Client: A glutamate on one of the target's helices meets two of my nanobody's loops. How is it held? The target is a Txe/YoeB family addiction module toxin from Actinomycetota.

Target sequence: MPALTSIFFTHQAIADLEYWGKHNPDRLVKIGQLIDDAMKNPRKGIGLPKPLKYSLEGLWSRRITLEHRLVYSFDKTTLNIIQARHHYEDL

Starting nanobody: QVQLVESGGGLVRTGGSLRLSCAASGSRVRIFRAKWYRQAPGLQREWIATIRLSGKTTYASSVEGRFTGSRENEETVYLYLNNLEPEDTAVYYCEVRVLFSKDTYWGQGTQVTVSS

In silico complex, binder last:
């Protein structure tokens, strides 16, 4: 699959990134690494990527920490960042 | 490597307007936040605006209501300078933090000169 060329952040994702930038910049750096890797191949790579199921079908997750996940979707050209804080169980 | 270029400065009469641009270039560069500063001759560098990832912008009291910051896209921010006064004469700088780095980057600055 060719690399994605565009990235979109939801309002929630932007808030999560600003939270990390203020409270723990190391996690923001990690999130950036996960995003960069997902742009190259959204289905494989770092952070244990996995497709989500049931009500969250069509979304994917990668691990930021034990407690926090990067949740995203994608199409042929665009990576959509849905959230970057907390576990997706709270969606 | 990230490189920043400010542009849009120039000579303008009192009451005039300018649009300053801060453009980041480099592989996969995305601006996390940008700050605008200015430095008049013989004075300390002064913070004037912060443009956040969301686009939310905050201003120093000296410029609030006259200056407007905005994000153009992932790599570029603007500062609109309106109702300029001679005391706004300075070199204007942007400082940028990119999404994937803890480091900050500065441009070379762009000169704004306001004549009476």
């Amino acid at each position: 699959m060719p690399a994605l060329t565009s990235i979109f952040f939801t309002h929630q994702a932007i808030a999560d990134l600003e939270y990390w930038g203020k409270h723990n910049p190391d996690r923001l750096v990690k999130i950036g690494q996960l995003i960069d890797d997902a742009m190259k191949n959204p289905r494989k790579g770092i952070g244990l990527p996995k497709p989500l199921k049931y009500s969250l079908e069509g979304l994917w997750s990668r691990r930021i920490t034990l407690e926090h996940r990067l949740v995203y979707s994608f199409d042929k050209t665009t990576l959509n960042i849905i959230q970057a804080r907390h576990h997706y169980e709270d969606l | 490597q990230v490189q920043l270029v400010e542009s849009g400065g120039g000579l303008v009469r009192t009451g005039g307007s300018l649009r300053l641009s801060c453009a980041a270039s480099g592989s996969r560069v995305r601006i996390f936040r940008a700050k605008w500063y200015r430095q008049a001759p013989g004075l300390q560098r002064e913070w004037i605006a912060t443009i956040r990832l969301s686009g939310k912008t905050t201003y120093a009291s000296s410029v609030e209501g006259r200056f407007t910051g905005s994000r153009e896209n992932e790599e570029t921010v603007y500062l609109y300078l309106n109702n300029l006064e001679p005391e706004d004469t300075a070199v204007y700088y942007c400082e940028v933090r990119v999404l994937f780095s803890k480091d900050t980057y500065w441009g070379q600055g762009t000169q704004v000169t306001v004549s009476s």

Consultant: That is the target's E18, numbering each chain sequentially rather than by an antibody scheme. Every structure and outcome here is computed, and none comes from measurement. In the binder's CDR2, S54 and the backbone of L53 hydrogen-bond to E18, while L53 rests against target I14, L17 and E18. In CDR1, F32 covers target E18, G21 and L28, and R28 pairs with target D36. In CDR3, F100 lies on target G32 and I35, and K102 forms a salt bridge with target D26.

Client: What happens with the binder mutations F32Y, R52L and V98I?

Consultant: The variant ranks higher and becomes the working design. Y32 keeps the ring's packing and adds a hydrogen bond to the backbone of target E18, which a hydroxyl makes possible. Position 52 only grazes E18 before and after, and position 98 has no lasting contact. The new bond is the visible difference, but with three mutations together, none can take the credit.

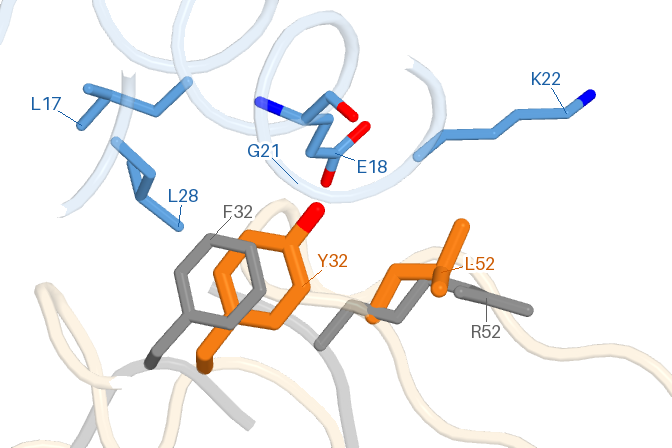
F32Y and R52L beside target L17, E18, G21 and L28, with old side chains gray, new ones orange and target residues blue. Each close-up shows one of several predicted models, with close polar atoms joined by dashes; only those that persist from model to model count as bonds in the text.

Client: How about K102M on that design?

Consultant: It ranks far lower. Binder K102 rests on target P25 and pairs with D26, whereas the variant has no reliable placement. Methionine has similar reach but no charge, so this version of the binder may depend on the salt bridge.

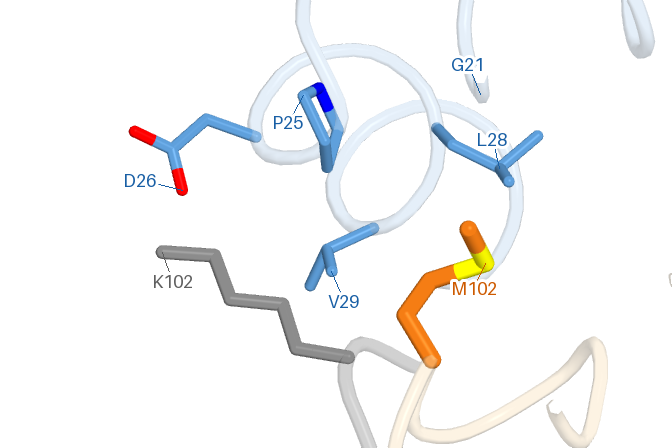
K102M with target P25, D26 and L28.

Client: And S54R with L99P?

Consultant: That pair also ranks far lower, and its position on the target is uncertain. Arginine might seem a good partner for target E18, but it may be too bulky to preserve serine's close hydrogen bonds. Binder L99 only brushes target L17, yet proline could bend CDR3 right beside F100. Either mutation could be responsible.

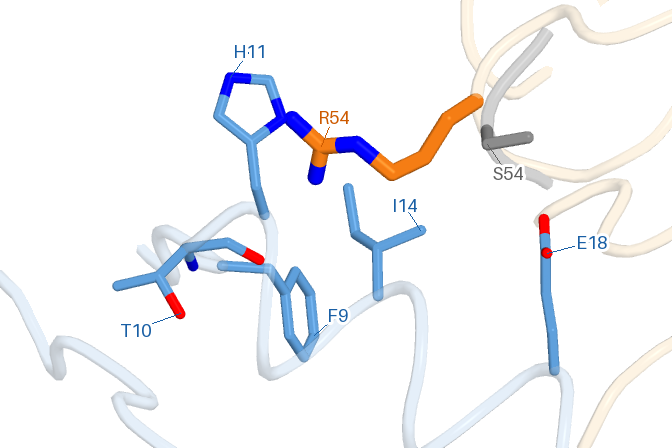
S54R with target H11, I14 and E18.

Client: What do S54G, F100W and S101D do together?

Consultant: They rank far lower, with no convincing complex. In the working design, F100 sits among target F9, L17, L28, I31, G32 and I35, a hydrophobic patch that may lack room for tryptophan. Glycine removes the binder hydroxyl facing target E18, and aspartate adds charge where S101 has no regular contact. Their effects cannot be separated.

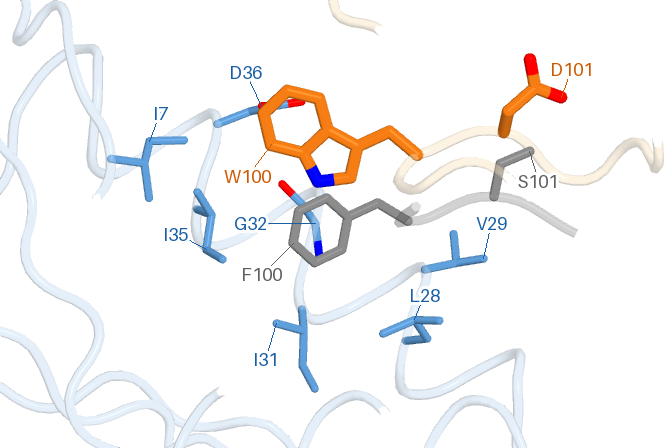
F100W and S101D with target L28, I31, G32 and I35.

Client: Suppose the mutations are Y32R and L52D.

Consultant: The ranking is about level, so the working design stays. The binder sits differently, though. Instead of covering target E18, G21 and L28, its R32 hydrogen-bonds to the backbone of target E57 and G58 and lies against G58 and L59. Binder D52 comes close to a like charge, target D75. A similar rank in another pose does not show that arginine suits the original site.

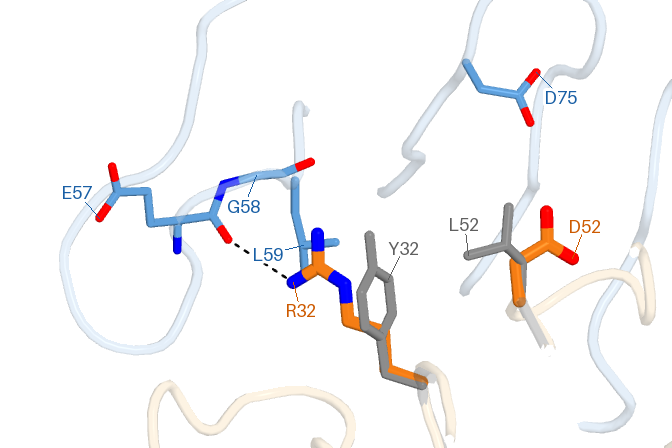
Y32R and L52D with target E57, G58, L59 and D75.

Client: Where does a variant with R30I, L52H and K102Y land?

Consultant: Lower than the working design, and without a dependable pose. Tyrosine cannot reproduce lysine's salt bridge to target D26, which may contribute. The other two positions have only light contacts to lose, binder R30 with target I7 and F9 and binder L52 with target E18, but that does not clear them.

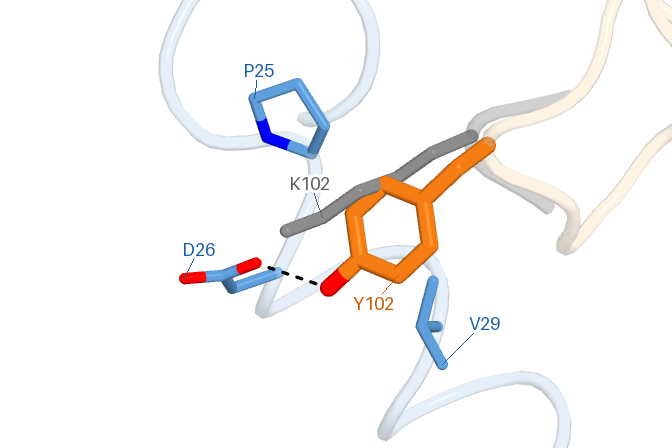
K102Y with target P25, D26 and V29.

Client: What about two isoleucines, L99I and S101I?

Consultant: This variant ranks far lower and cannot be placed with confidence. Binder L99 just skims target L17 and S101 has no consistent partner, so lost contacts explain little. Perhaps two beta-branched residues flanking F100 distort the loop that presents its ring.

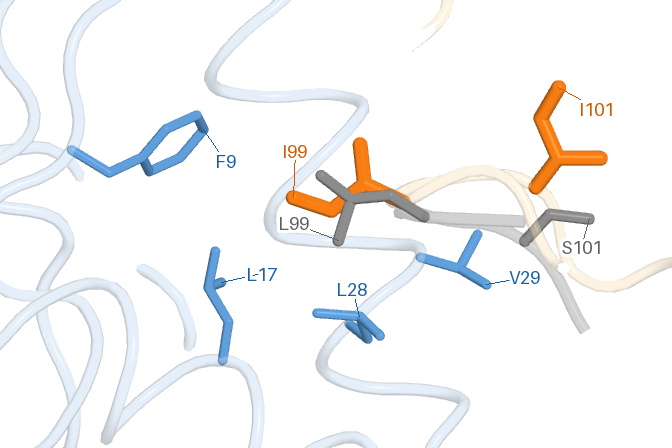
L99I and S101I with target F9, L17, L28 and V29.

Client: How do Y32F, L52S and R97I fare?

Consultant: They rank far lower, leaving the pose unresolved. Two hydrogen bonds to the target backbone lose their donors, binder Y32 to E18 and binder R97 to G21. R97 also leans on target P25, while L52 hardly reaches E18. Losing those bonds is a plausible cause, but this variant isolates nothing.

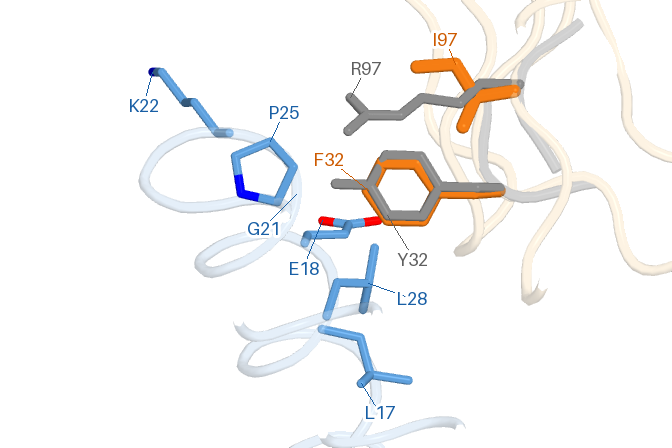
Y32F and R97I with target E18, G21, P25 and L28.

Client: And Y32F alone?

Consultant: It ranks about the same, and the working design keeps Y32. Phenylalanine gives up the hydrogen bond but lies against target L17, E18, G21 and L28. The ring therefore seems to matter more than the hydroxyl. That points to L52S, R97I or the combination in the previous variant, and cautions against crediting tyrosine for the earlier gain.

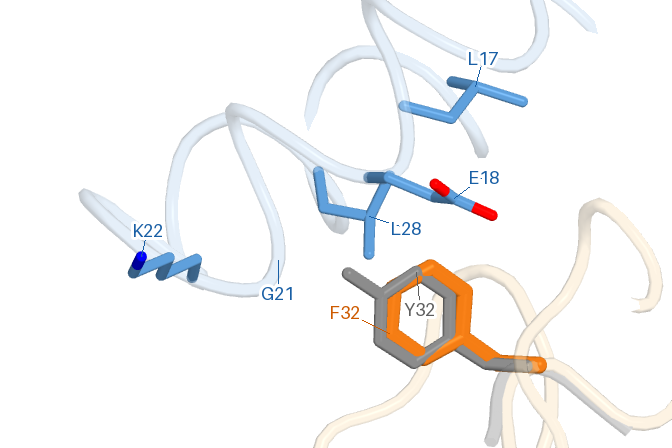
Y32F with target L17, E18, G21 and L28.

Client: What does R30K do?

Consultant: It ranks far lower, with no trustworthy pose, although the positive charge is retained. Binder R30 makes only glancing contact with target I7 and F9, which does not explain so large a drop. Its flat guanidinium group may offer packing or loop support that lysine cannot.

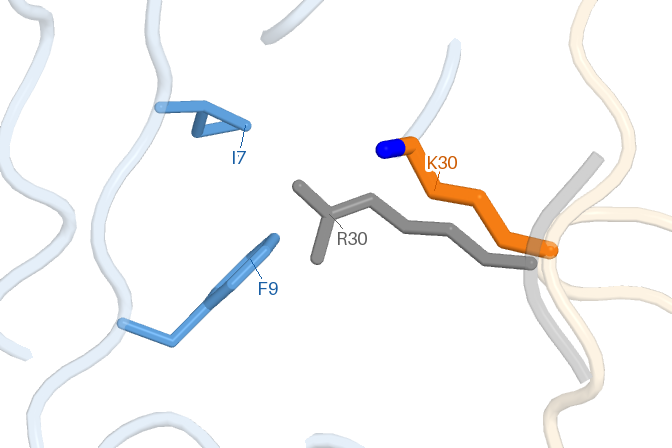
R30K with target I7 and F9.

Client: Take S54D with R97Y.

Consultant: The variant ranks far lower and finds no clear seat on the target. Aspartate would put a negative charge where serine hydrogen-bonds to target E18, so repulsion is a reasonable guess. Tyrosine may also fail to replace arginine's bond to the backbone of target G21.

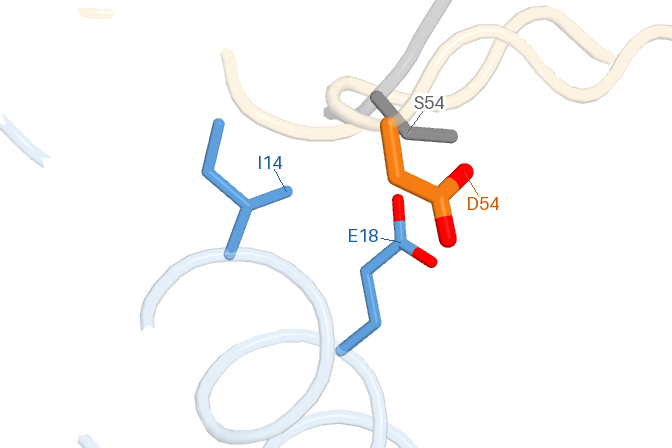
S54D with target I14 and E18.

Client: What comes of R33E and K56E?

Consultant: This variant ranks far higher, and both mutations enter the working design. Neither position touches the target consistently, before or after, so direct contacts do not explain the gain. Replacing two positive side chains with negative ones could improve longer-range electrostatics near a site that includes target K22, or ease repulsion within the binder's arginine-rich loops. Both are inferences, and neither mutation is isolated.

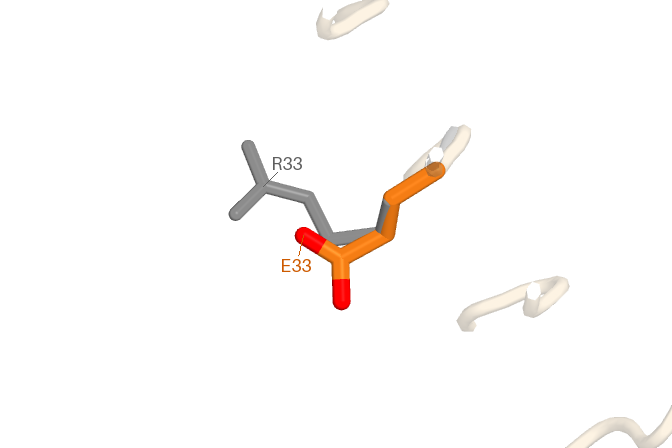
R33E on the binder, with no target residue near enough to draw.

Client: From there, how do Y32S and R97D compare?

Consultant: They rank far lower, and the predicted arrangement is unreliable. Binder Y32 now hydrogen-bonds to the backbone of target L17 and E18 while covering E18, G21 and L28. Glycine leaves a flat spot on a helix that suits a ring, and serine is probably too small to cover it. Aspartate, meanwhile, cannot donate the bond that binder R97 makes to the G21 backbone.

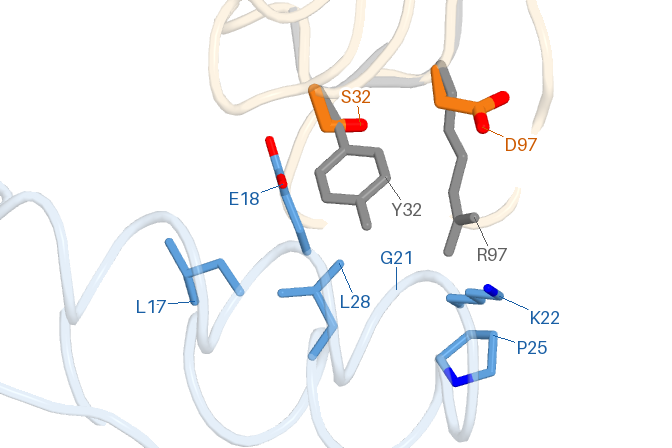
Y32S and R97D with target L17, E18, G21 and L28.

Client: What does K102M do in this working design?

Consultant: Here it ranks higher and is carried forward. Position 102 trades its contact with target P25 and its salt bridge to D26 for packing against target L28, which binder L99 now joins. Two hydrogen bonds go as well, binder Y32 to target L17 and binder R97 to target G21. Hydrophobic cover on L28 apparently outweighs those losses. The same mutation ranks far lower without E33 and E56, so those glutamates may steady the predicted binding enough to make the salt bridge dispensable.

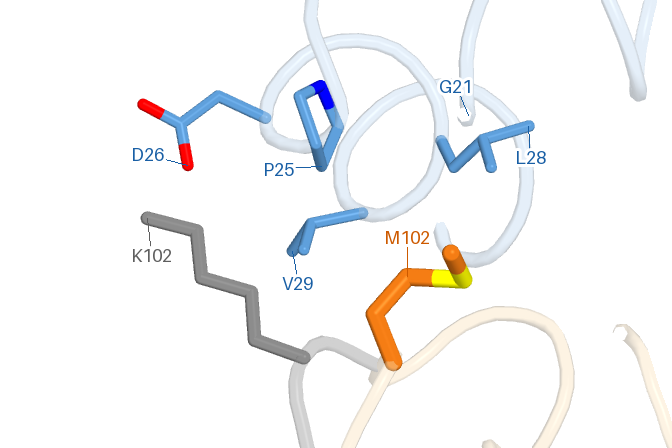
K102M with target P25, D26, L28 and V29.

Client: How about L53I with F100A?

Consultant: The ranking is far lower, and no credible pose emerges. Alanine removes the ring that spans target F9, L17, L28, I31, G32 and I35, presumably leaving that patch bare. Isoleucine also changes the shape that binder L53 presents to target I14, L17 and E18. The ring is the larger loss chemically, but both may contribute.

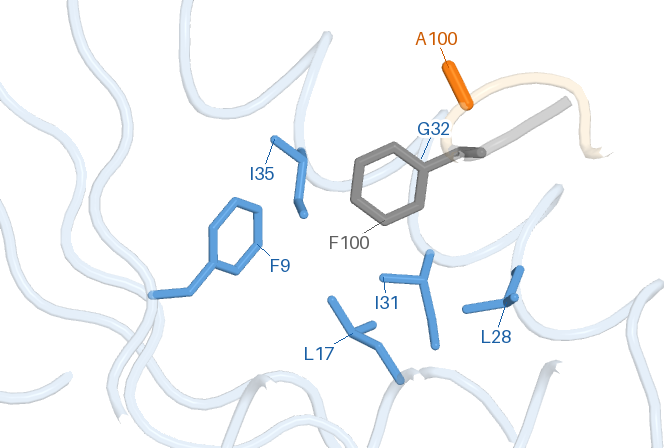
F100A with target F9, L17, L28, I31, G32 and I35.

Client: And R97G by itself?

Consultant: It ranks far lower, with the binder's placement in doubt. By now R97 merely grazes target G21 and P25, too little to account for that. Glycine may loosen CDR3, or the arginine may serve a role within the binder.

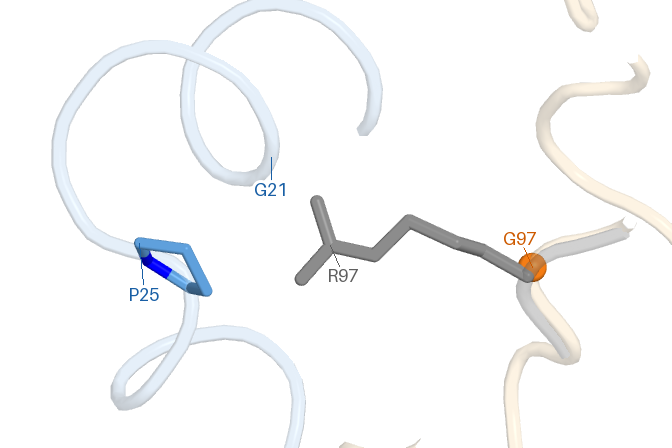
R97G with target G21 and P25.

Client: What is the result of R28H, S54L and R97M?

Consultant: That combination ranks far lower and has no well-defined pose. Leucine offers target E18 no side-chain hydrogen bond, and methionine removes the charge at binder position 97. Binder R28 only skirts target T5, I7 and M39. Every variant that alters S54 or R97 falls steeply, which casts suspicion on those two, though S54 never changes alone.

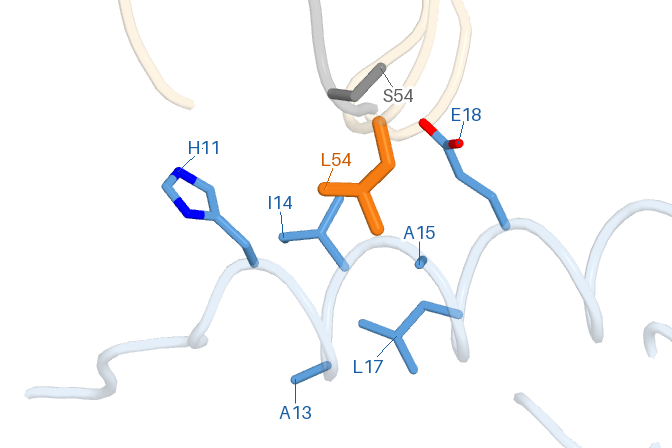
S54L with target I14, L17 and E18.

Client: How do L52V and L53Y rank?

Consultant: Far lower, again without a reliable complex. Binder L53 fits against target I14, L17 and E18 while its backbone bonds to E18. A larger tyrosine could push CDR2 away and disturb both interactions. Binder L52 has only slight contact with E18, but valine there could reshape the loop.

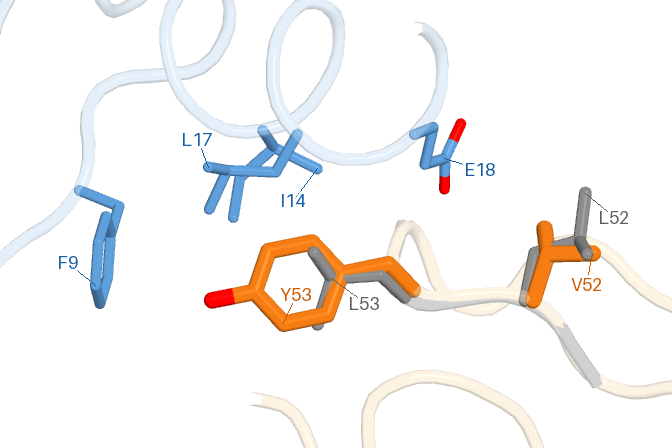
L52V and L53Y with target F9, I14, L17 and E18.

Client: Which design is best overall?

Consultant: The one carrying F32Y, R33E, R52L, K56E, V98I and K102M. It ranks far higher than the start, and its predicted interface is confident.

Final sequence: QVQLVESGGGLVRTGGSLRLSCAASGSRVRIYEAKWYRQAPGLQREWIATILLSGETTYASSVEGRFTGSRENEETVYLYLNNLEPEDTAVYYCEVRILFSMDTYWGQGTQVTVSS

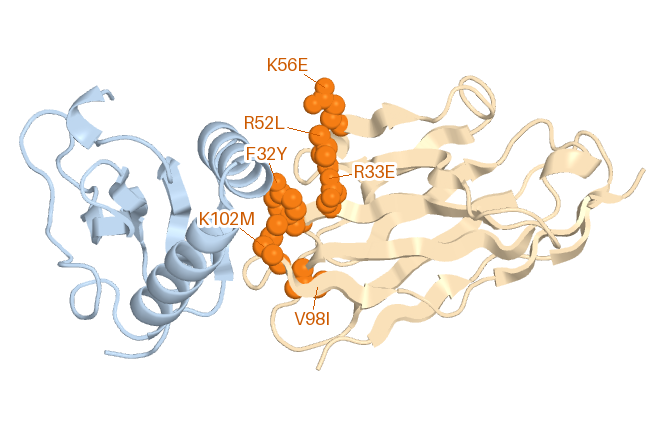
The whole final complex, with the target pale blue, the binder pale orange and side chains that differ from the start as orange spheres.

Client: So what does this target want from a binder?

Consultant: The predictions favor hydrophobic cover over its helical face, with hydrogen bonds around its E18. On the binder, that means phenylalanine at 100 for the patch around target L28, I31 and I35, and tyrosine or phenylalanine at 32 over target G21. Leucine at 53 and a small hydrogen-bonding serine at 54 hold target E18. Binder L99 and M102 cover target L28, but methionine is favored only with E33 and E56 present; without that pair, lysine at 102 is preferred.

They also favor keeping binder R30, which ends up against target F9, and binder R97, since a single mutation at either costs far more than its contacts suggest. Avoid shrinking the rings at 32 and 100, adding bulk at 53, 54 or 100, placing an acid opposite target E18, or stiffening the loop beside binder F100. Those cautions come from combined mutations, so each is less certain on its own.